The target is a MoaD/ThiS family protein from Candidatus Lokiarchaeota archaeon.

Target sequence: MNIHTDPINSIRRLDMPKVRMKLLNMFRIDLGKKEVEYEGETMRDIISQFVEEHKDKIKPKLLDDGLLREENIILLNGRDIKYLDEYDTKVKEGDEIHLSIALGGG

Starting minibinder sequence: QSAREQLLALLARILRNALKGQKAENPEEIEKEIFRELVEALEKNPKTPQQLEKFVRKLLKKYIPNIDDDTIEQVVELAEMIIQ

In silico complex, binder last:
Amino acid sequence: MNIHTDPINSIRRLDMPKVRMKLLNMFRIDLGKKEVEYEGETMRDIISQFVEEHKDKIKPKLLDDGLLREENIILLNGRDIKYLDEYDTKVKEGDEIHLSIALGGG
Amino acid sequence: QSAREQLLALLARILRNALKGQKAENPEEIEKEIFRELVEALEKNPKTPQQLEKFVRKLLKKYIPNIDDDTIEQVVELAEMIIQ
Repeated sequence: MNIHTDPINSIRRLDMPKVRMKLLNMFRIDLGKKEVEYEGETMRDIISQFVEEHKDKIKPKLLDDGLLREENIILLNGRDIKYLDEYDTKVKEGDEIHLSIALGGG
Repeated sequence: QSAREQLLALLARILRNALKGQKAENPEEIEKEIFRELVEALEKNPKTPQQLEKFVRKLLKKYIPNIDDDTIEQVVELAEMIIQ
């Protein structure tokens, strides 16, 4: 979608929040990592980078079109994004994400 | 409103996976005992992060003597989030 350029908007490209993602359960085991970091404005930005970087180590059944399926637990500062705006949830500098598999029925 | 319940459910899952890896005789009963002691302690006595780690480590090793440190770290991380 092409939107006309607003001179004031040029400042926003320098303010990408940096967030830490702490891995739990099978993500922690399968990736062999406790923590990773990404920059982005939304949970979608962060999770898509995580998936792109590590998809060779993530079981395909946990993935959905470059993101994680709903069965996974994705917490932003201790709150599941299902109770926020899901992947449209905005992140802030210094936010923490916890990621775990929780396939109760999938 | 249910963030605490969600964190407790995730904690229970991590304990269940640890017990399966240890081939415990009564994993469901051991999980319930660990969970009961942990939740009771979190509700009764505020703990510093250092006190919480020490408590969790002692509790987990009591029931799962061969538990690995990585599992302990995950339980501590979740317990810290629950008391926030």

All the structures and outcomes here are model predictions, and none has been tested in an experiment.

Round 1 makes two mutations in the binder, Ser2Glu and Leu10Arg, and predicted binding worsens. Ser2 only grazes the target's Tyr83, whereas Leu10, in the first helix, rests against the target's Ile73 and Ser100. The variant cannot be placed with confidence. A long, charged arginine seems ill suited to a nonpolar contact, though the two mutations are not tested apart here.

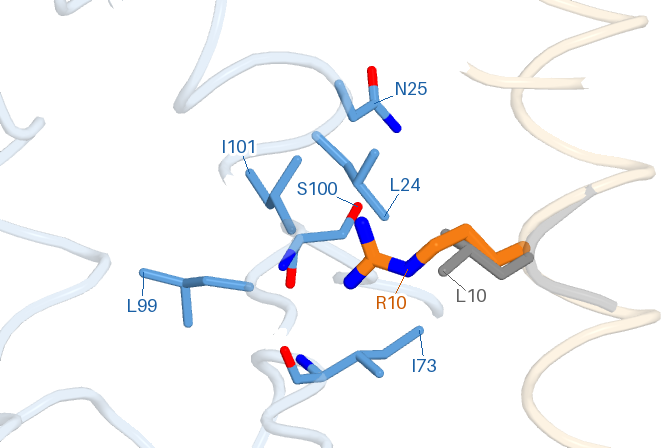
Leu10Arg overlaid on the earlier pose near the target's Ile73 and Ser100, with the old side chain gray, the new one orange and target residues blue. Throughout, dashed lines are the polar contacts of just the one model drawn; a bond that most other predictions lack is treated as absent in the text.

Round 2 pairs Leu10Arg with Glu73Asp, and the modelled interaction suffers. The binder's Glu73, in the fourth helix, forms salt bridges with the target's Arg28 and Lys34. Aspartate keeps the charge but is one carbon shorter and may struggle to reach both. With no reliable pose, and Leu10 replaced too, that remains a guess.

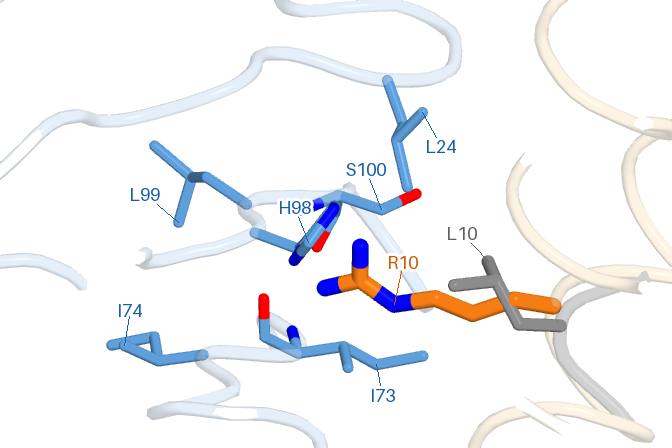
Leu10Arg overlaid on the earlier pose beside the target's Leu24, Ile73 and Ser100.

In round 3, Asp70Ile shifts predicted binding unfavorably. The binder's Asp70, also in the fourth helix, lies against the target's Arg28 and pairs with its charge. Isoleucine cannot make that salt bridge and may offer too little in exchange, although the variant's placement is too uncertain to tell.

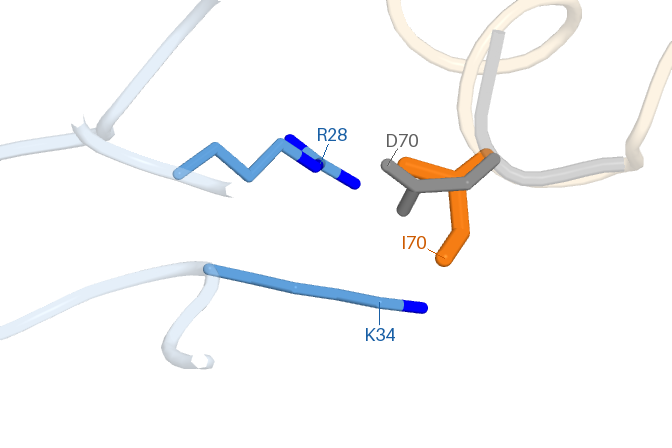
Asp70Ile overlaid on the earlier pose, with the target's Arg28 and Lys34.

With Asp70Glu and Glu77Asp in round 4, predicted affinity falls below that of the parent sequence. The binder's Glu77 packs against the target's Lys22 and His98, forming a salt bridge with the first and a hydrogen bond with the second, and sits near the like charge of the target's Glu96. Both mutations preserve charge, so reach may matter, but no dependable pose emerges to show how.

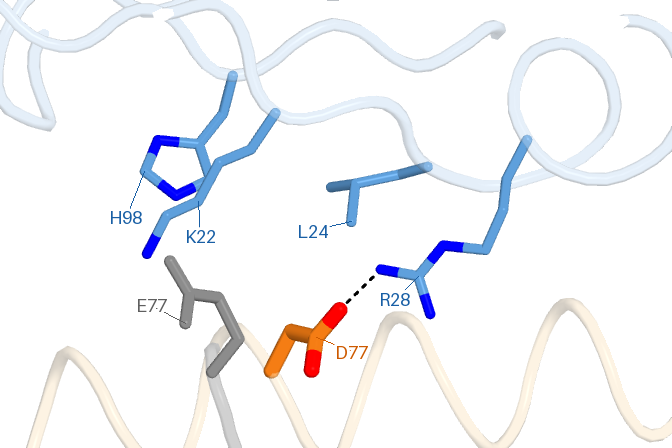
Glu77Asp among the target's Lys22, Leu24, Arg28 and His98.

Round 5 tries Leu52Val and Met81Ala, and the prediction is a probable wash. The binder's Leu52, in the third helix, has no steady contact with the target, while Met81, in the fourth, leans on the target's His98. Trimming the methionine appears to cost little, but this pose is uncertain too, so the evidence is weak. Neither mutation is kept.

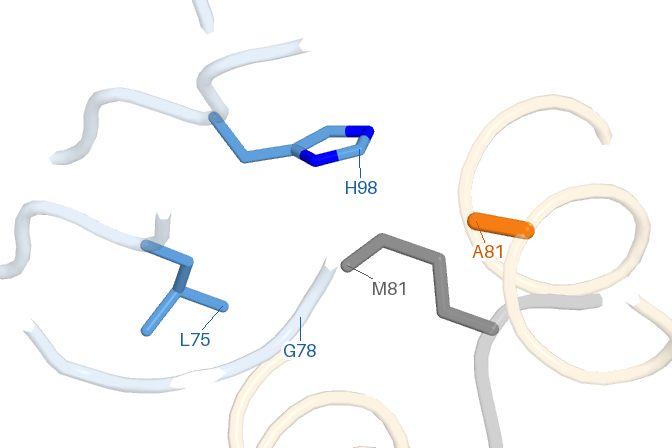
Met81Ala with the target's Leu75, Gly78 and His98.

Round 6 brings Ser2Trp and Glu77Leu, and computed binding weakens. Leucine cannot reproduce the binder glutamate's polar links to the target's Lys22 and His98, and tryptophan adds bulk at a loop position that hardly meets the target. Either could be responsible, since the model finds no convincing arrangement.

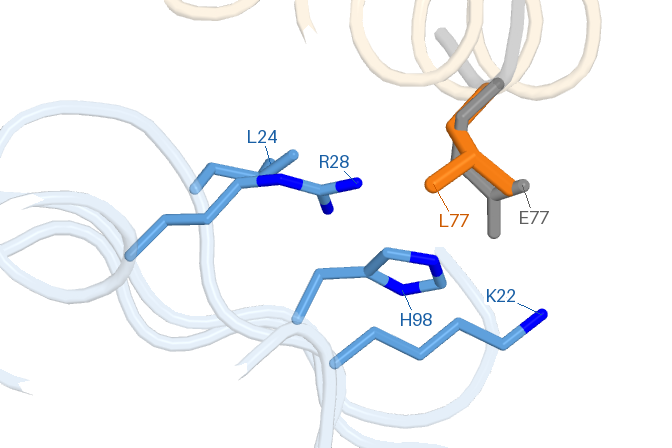
Glu77Leu beside the target's Lys22, Leu24, Arg28 and His98.

Round 7 combines Ile14Trp and Gln74Ile, and the predicted interaction suffers. The binder's Ile14 just brushes the target's Asn25. Its Gln74 does more, packing against the target's Leu24 and Arg28 and hydrogen bonding to the backbone of Asn25. Isoleucine has no amide for that bond, and the tryptophan may crowd the same area, but there is no trustworthy pose to check.

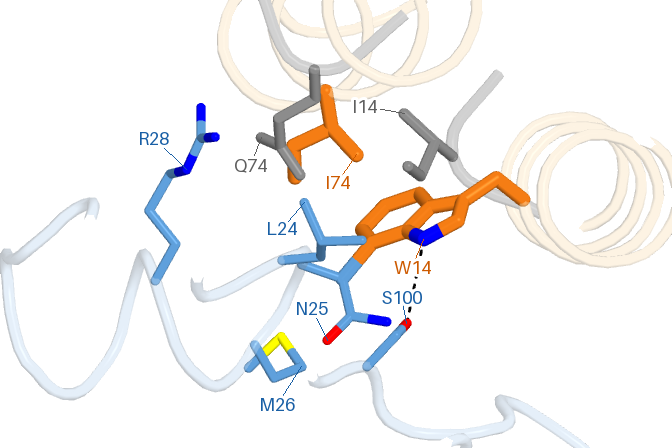
Gln74Ile and Ile14Trp around the target's Leu24, Asn25 and Arg28.

In round 8, Gln74Thr and Met81Gln move modelled binding in an unfavorable direction, again without a settled pose. Threonine is polar but probably too short to reach the target's Asn25 backbone as glutamine does. Met81Gln also puts a more polar group by the target's His98. Both replacements of the binder's Gln74 accompany a decline, which suggests it matters, though neither is tested alone.

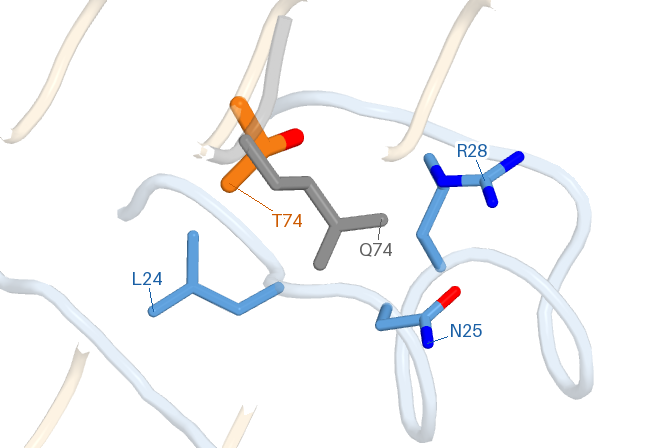
Gln74Thr with the target's Leu24, Asn25 and Arg28.

With Ala3Pro and Leu7Tyr in round 9, predicted affinity rises far above that of the parent sequence. Both old side chains, in the binder's first helix, make only glancing contact with the target. Pro3 now packs against the target's Gly78 and Arg79, while Tyr7 lies against its Leu75, Gly78 and His98 and hydrogen bonds to the Gly78 backbone. The binder's Gln6 trades packing on the target's Asp80 for Leu75 and Gly78, and Leu10 also reaches Leu75, although Glu77 stops packing against the target's His98.

Glycine has no side chain, so its backbone is open to close approach, and the two rings plausibly exploit this. Their shares of the gain cannot be separated. Both are carried into the new parent sequence.

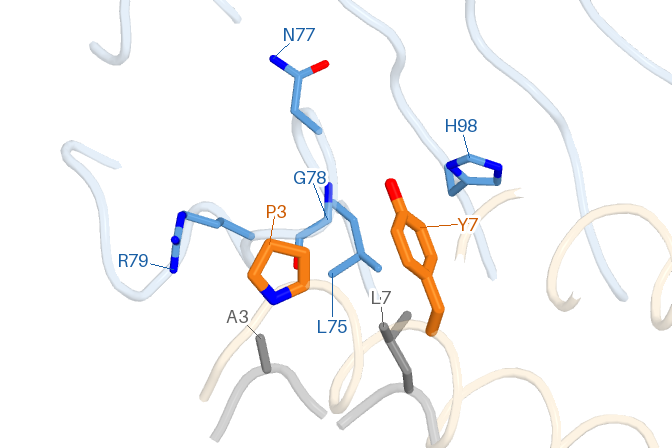
Leu7Tyr and Ala3Pro with the target's Leu75, Gly78, Arg79 and His98.

Round 10 tests Asp70Phe and Glu77Asp, and the prediction is a large impairment. The binder's Phe70 packs against the target's Arg28 and Ile29 but gives up the salt bridge. Asp77 pairs with the target's Arg28 instead, leaving Lys22 and His98. Losing both sets of polar links together may outweigh the new packing.

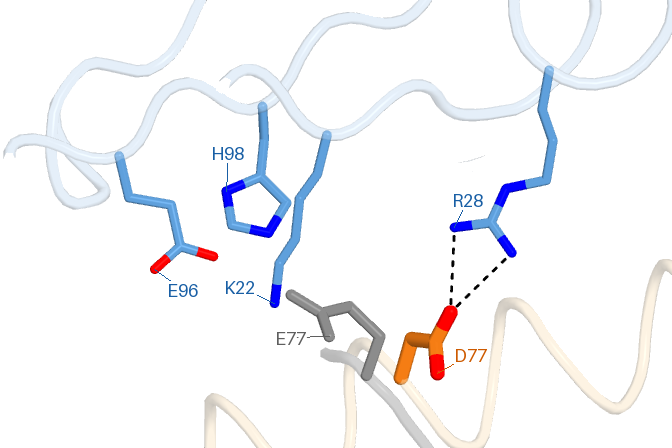
Glu77Asp with the target's Lys22, Arg28, Glu96 and His98.

Round 11 tries Ser2Glu alone, and predicted binding holds. Either side chain only skims the target's Gly78 and Arg79, and no salt bridge forms, so the parent sequence stays. Although the background has changed, this points to Leu10Arg as the likelier problem in round 1.

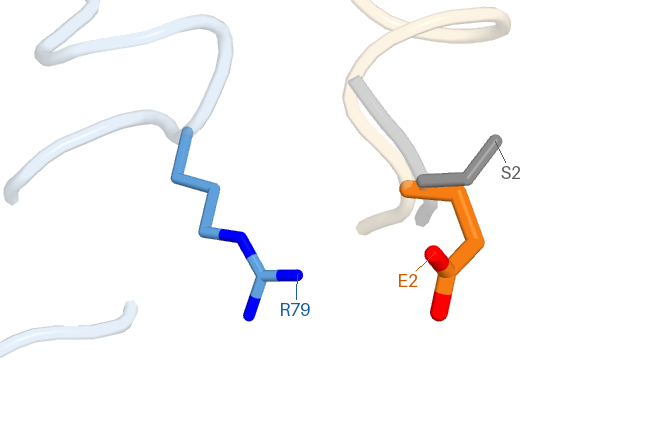
Ser2Glu near the target's Arg79.

Round 12 combines Gln1Ser and Asp70Phe, and the computed interaction suffers. The binder's first residue loses a faint contact with the target's Arg79. Phe70 again exchanges a salt bridge for packing against the target's Arg28 and Ile29, and the binder's Glu77 switches from the target's Lys22 to Arg28. In this setting the exchange does not seem to pay, though Gln1Ser may contribute.

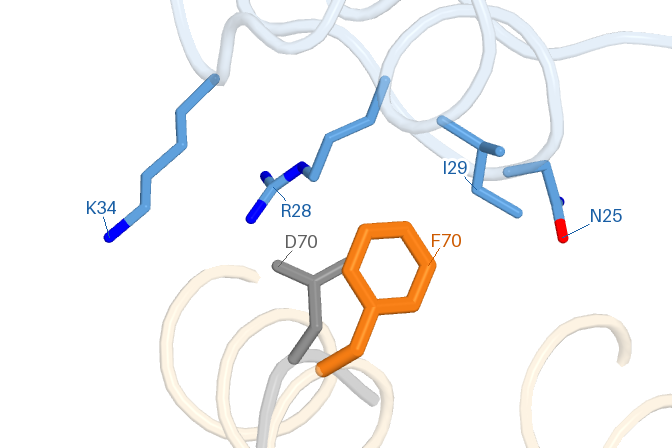
Asp70Phe with the target's Asn25, Arg28, Ile29 and Lys34.

In round 13, Leu10Phe and Asp70Val shift predicted binding unfavorably. The binder's Phe10 keeps the target's Ile73 and Leu75 and adds Leu24, His98 and Ser100. However, Val70 scarcely reaches the target's Arg28, the binder's Arg13 loses its packing on the target's Ile73, and Glu77 again leaves Lys22 for Arg28. The ring may displace its neighbors, or the valine may mask a benefit.

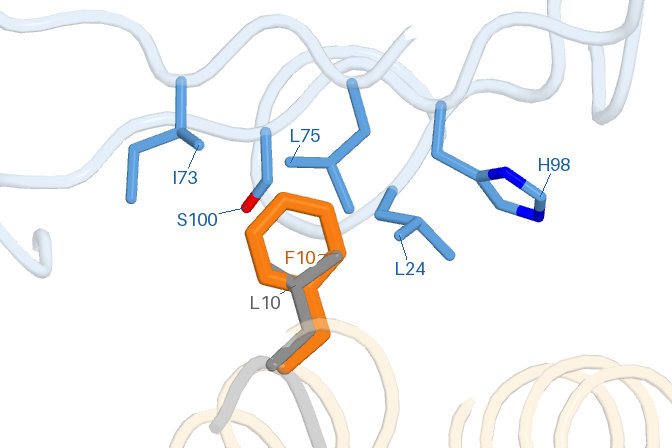
Leu10Phe among the target's Leu24, Ile73, Leu75, His98 and Ser100.

With Asp70Glu and Glu73Met in round 14, predicted affinity drops far below that of the parent sequence. The binder's Glu70 keeps the salt bridge to the target's Arg28 but not the packing, and Glu77 once more moves over from the target's Lys22. Met73 makes no lasting contact, so its position's salt bridges to the target's Arg28 and Lys34 vanish. Removing an acid from this positive patch is the likeliest cause, though it is not isolated.

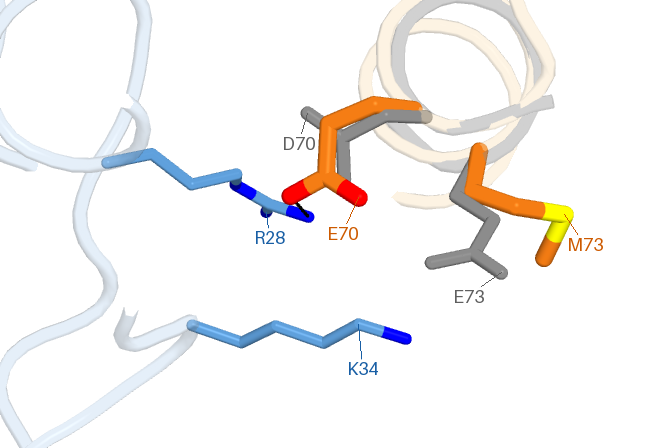
Asp70Glu and Glu73Met with the target's Arg28 and Lys34.

Round 15 makes the single mutation Gln6Asn, a probable improvement in the model. The binder's Gln6 packs against the target's Leu75 and Gly78. Asparagine keeps the Leu75 contact and hydrogen bonds to the Gly78 backbone, apparently because the shorter side chain sets its amide at a better distance. Asn6 joins the parent sequence.

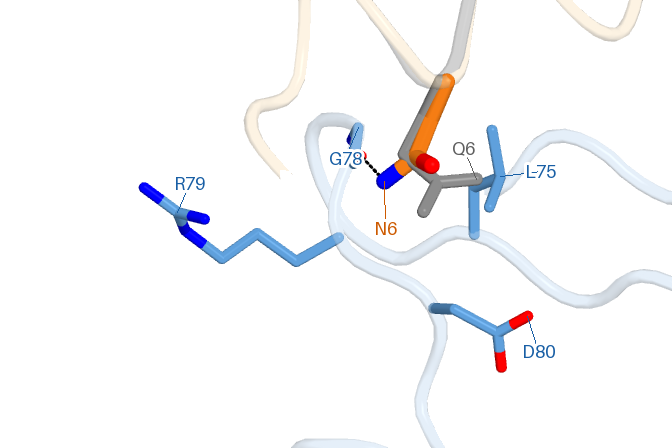
Gln6Asn beside the target's Leu75, Gly78, Arg79 and Asp80.

Round 16 tests Glu77Asp alone, and computed binding holds steady. In the current parent sequence, Glu77 has no stable target contact. Asp77 packs and forms a salt bridge with the target's Lys22 and hydrogen bonds to His98, while the binder's Met81 gains contact with the target's Glu96. But the aspartate also sits near that glutamate's negative charge, which may cancel the gains. The mutation is not kept.

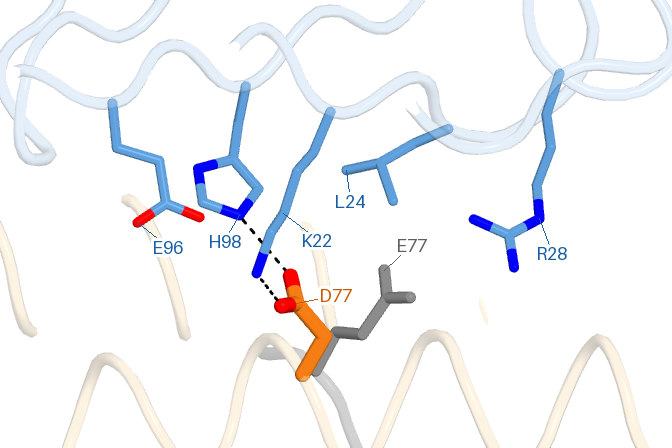
Glu77Asp among the target's Lys22, Arg28, Glu96 and His98.

Round 17 combines Pro3Ala and Leu10Arg, and the predicted interaction suffers badly, with no credible pose. Alanine removes the binder's ring from the target's Gly78 and Arg79, while arginine brings charge to the contact with the target's Ile73 and Leu75. Every variant carrying Leu10Arg has declined, albeit always with a second mutation.

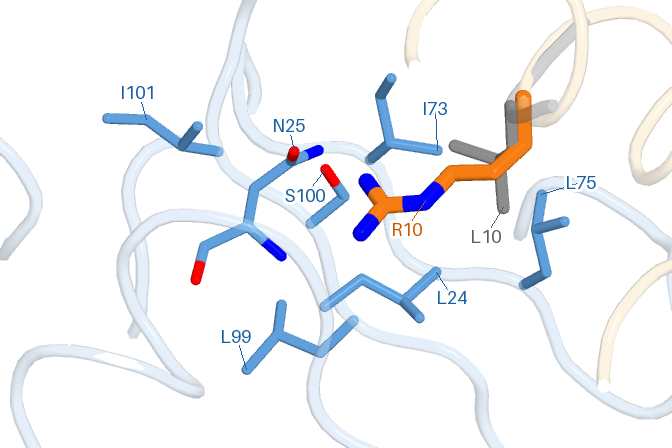
Leu10Arg overlaid on the earlier pose near the target's Ile73, Leu75 and Ser100.

In round 18, Ser2Glu and Ala9Arg leave predicted binding where it was. The binder's Glu2 remains at the fringe of the target's Gly78 and Arg79, and position 9 has no steady contact before or after. The binder's Gln1 picks up packing against the target's Arg79 and Asp80 and a hydrogen bond to the Asp80 backbone, but contacts from a chain end may be too loose to help. The parent sequence is unchanged.

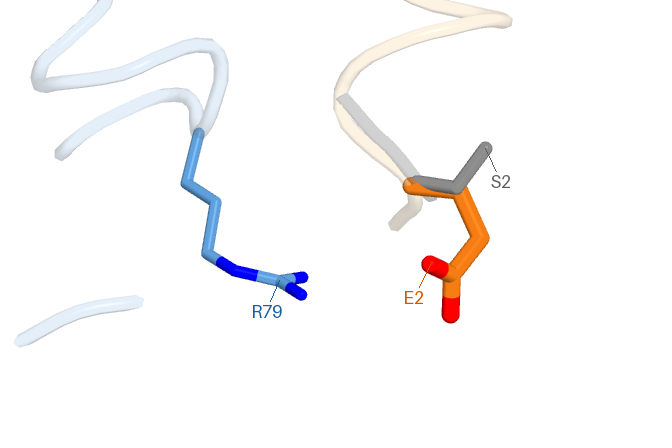
Ser2Glu close to the target's Arg79.

With Arg13Ile and Asp70Phe in round 19, predicted affinity improves on the parent sequence. The binder's Arg13 lies against the target's Leu103, whereas Ile13 packs against Ala102. Phe70 again covers the target's Arg28 and Ile29, and the binder's Glu73 adds packing against the target's Lys34. A compact hydrophobic residue plausibly suits that nonpolar loop better than arginine. Since Phe70 also appears in two declines, Ile13 is the tempting explanation, but it is never tested alone and the parent sequence now carries Asn6. Both mutations are kept.

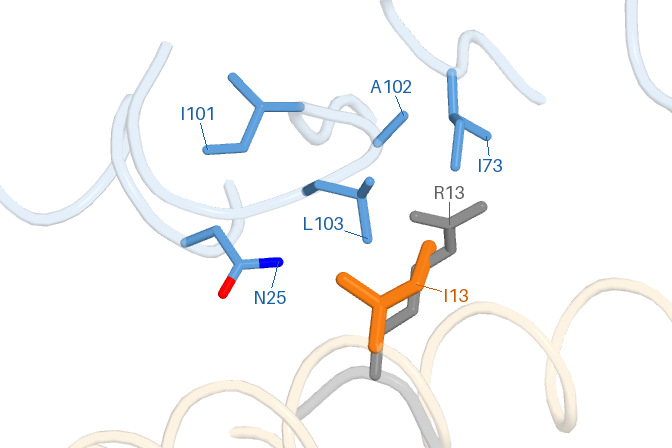
Arg13Ile with the target's Ile73, Ile101, Ala102 and Leu103.

This is the best design overall, carrying Ala3Pro, Gln6Asn, Leu7Tyr, Arg13Ile and Asp70Phe. It is predicted to bind far better than the starting design, with a confidently modelled interface.

Final sequence: QSPRENYLALLAIILRNALKGQKAENPEEIEKEIFRELVEALEKNPKTPQQLEKFVRKLLKKYIPNIDDFTIEQVVELAEMIIQ

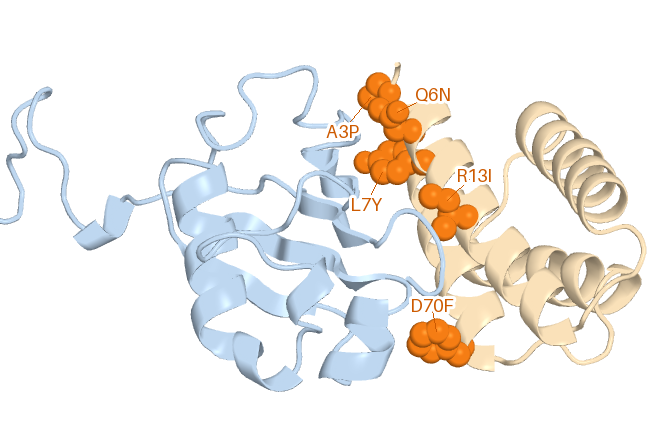
The final complex, with the target pale blue, the binder pale orange and side chains that differ from the start as orange spheres.

The predictions favor a binder whose first helix fits closely around the target's Leu75 and Gly78, with proline at position 3, a short amide at 6 and tyrosine at 7, the latter two hydrogen bonding to the Gly78 backbone. Further along, they favor moderately sized hydrophobic residues, with Leu10 on the target's Ile73 and Leu75 and Ile13 on its Ala102. The binder's Asn17, never varied, hydrogen bonds to the target's Asn25 and Gly104 backbone.

On the fourth helix, the predictions favor Glu73 for the target's Arg28 and Lys34, and Gln74 for its Asn25 backbone. An acid at 77 is reasonable, though its partners vary. Position 70 depends on context, with phenylalanine part of a gain only alongside Asn6 and Ile13, and Met81 touches the target's Glu96 and His98 without clear evidence that it is needed. The changes to avoid, each seen only in combination, are arginine at 10, shortening or neutralizing Glu73, and removing the amide at 74. Adding charge at the peripheral positions 2 and 9 brings no predicted benefit.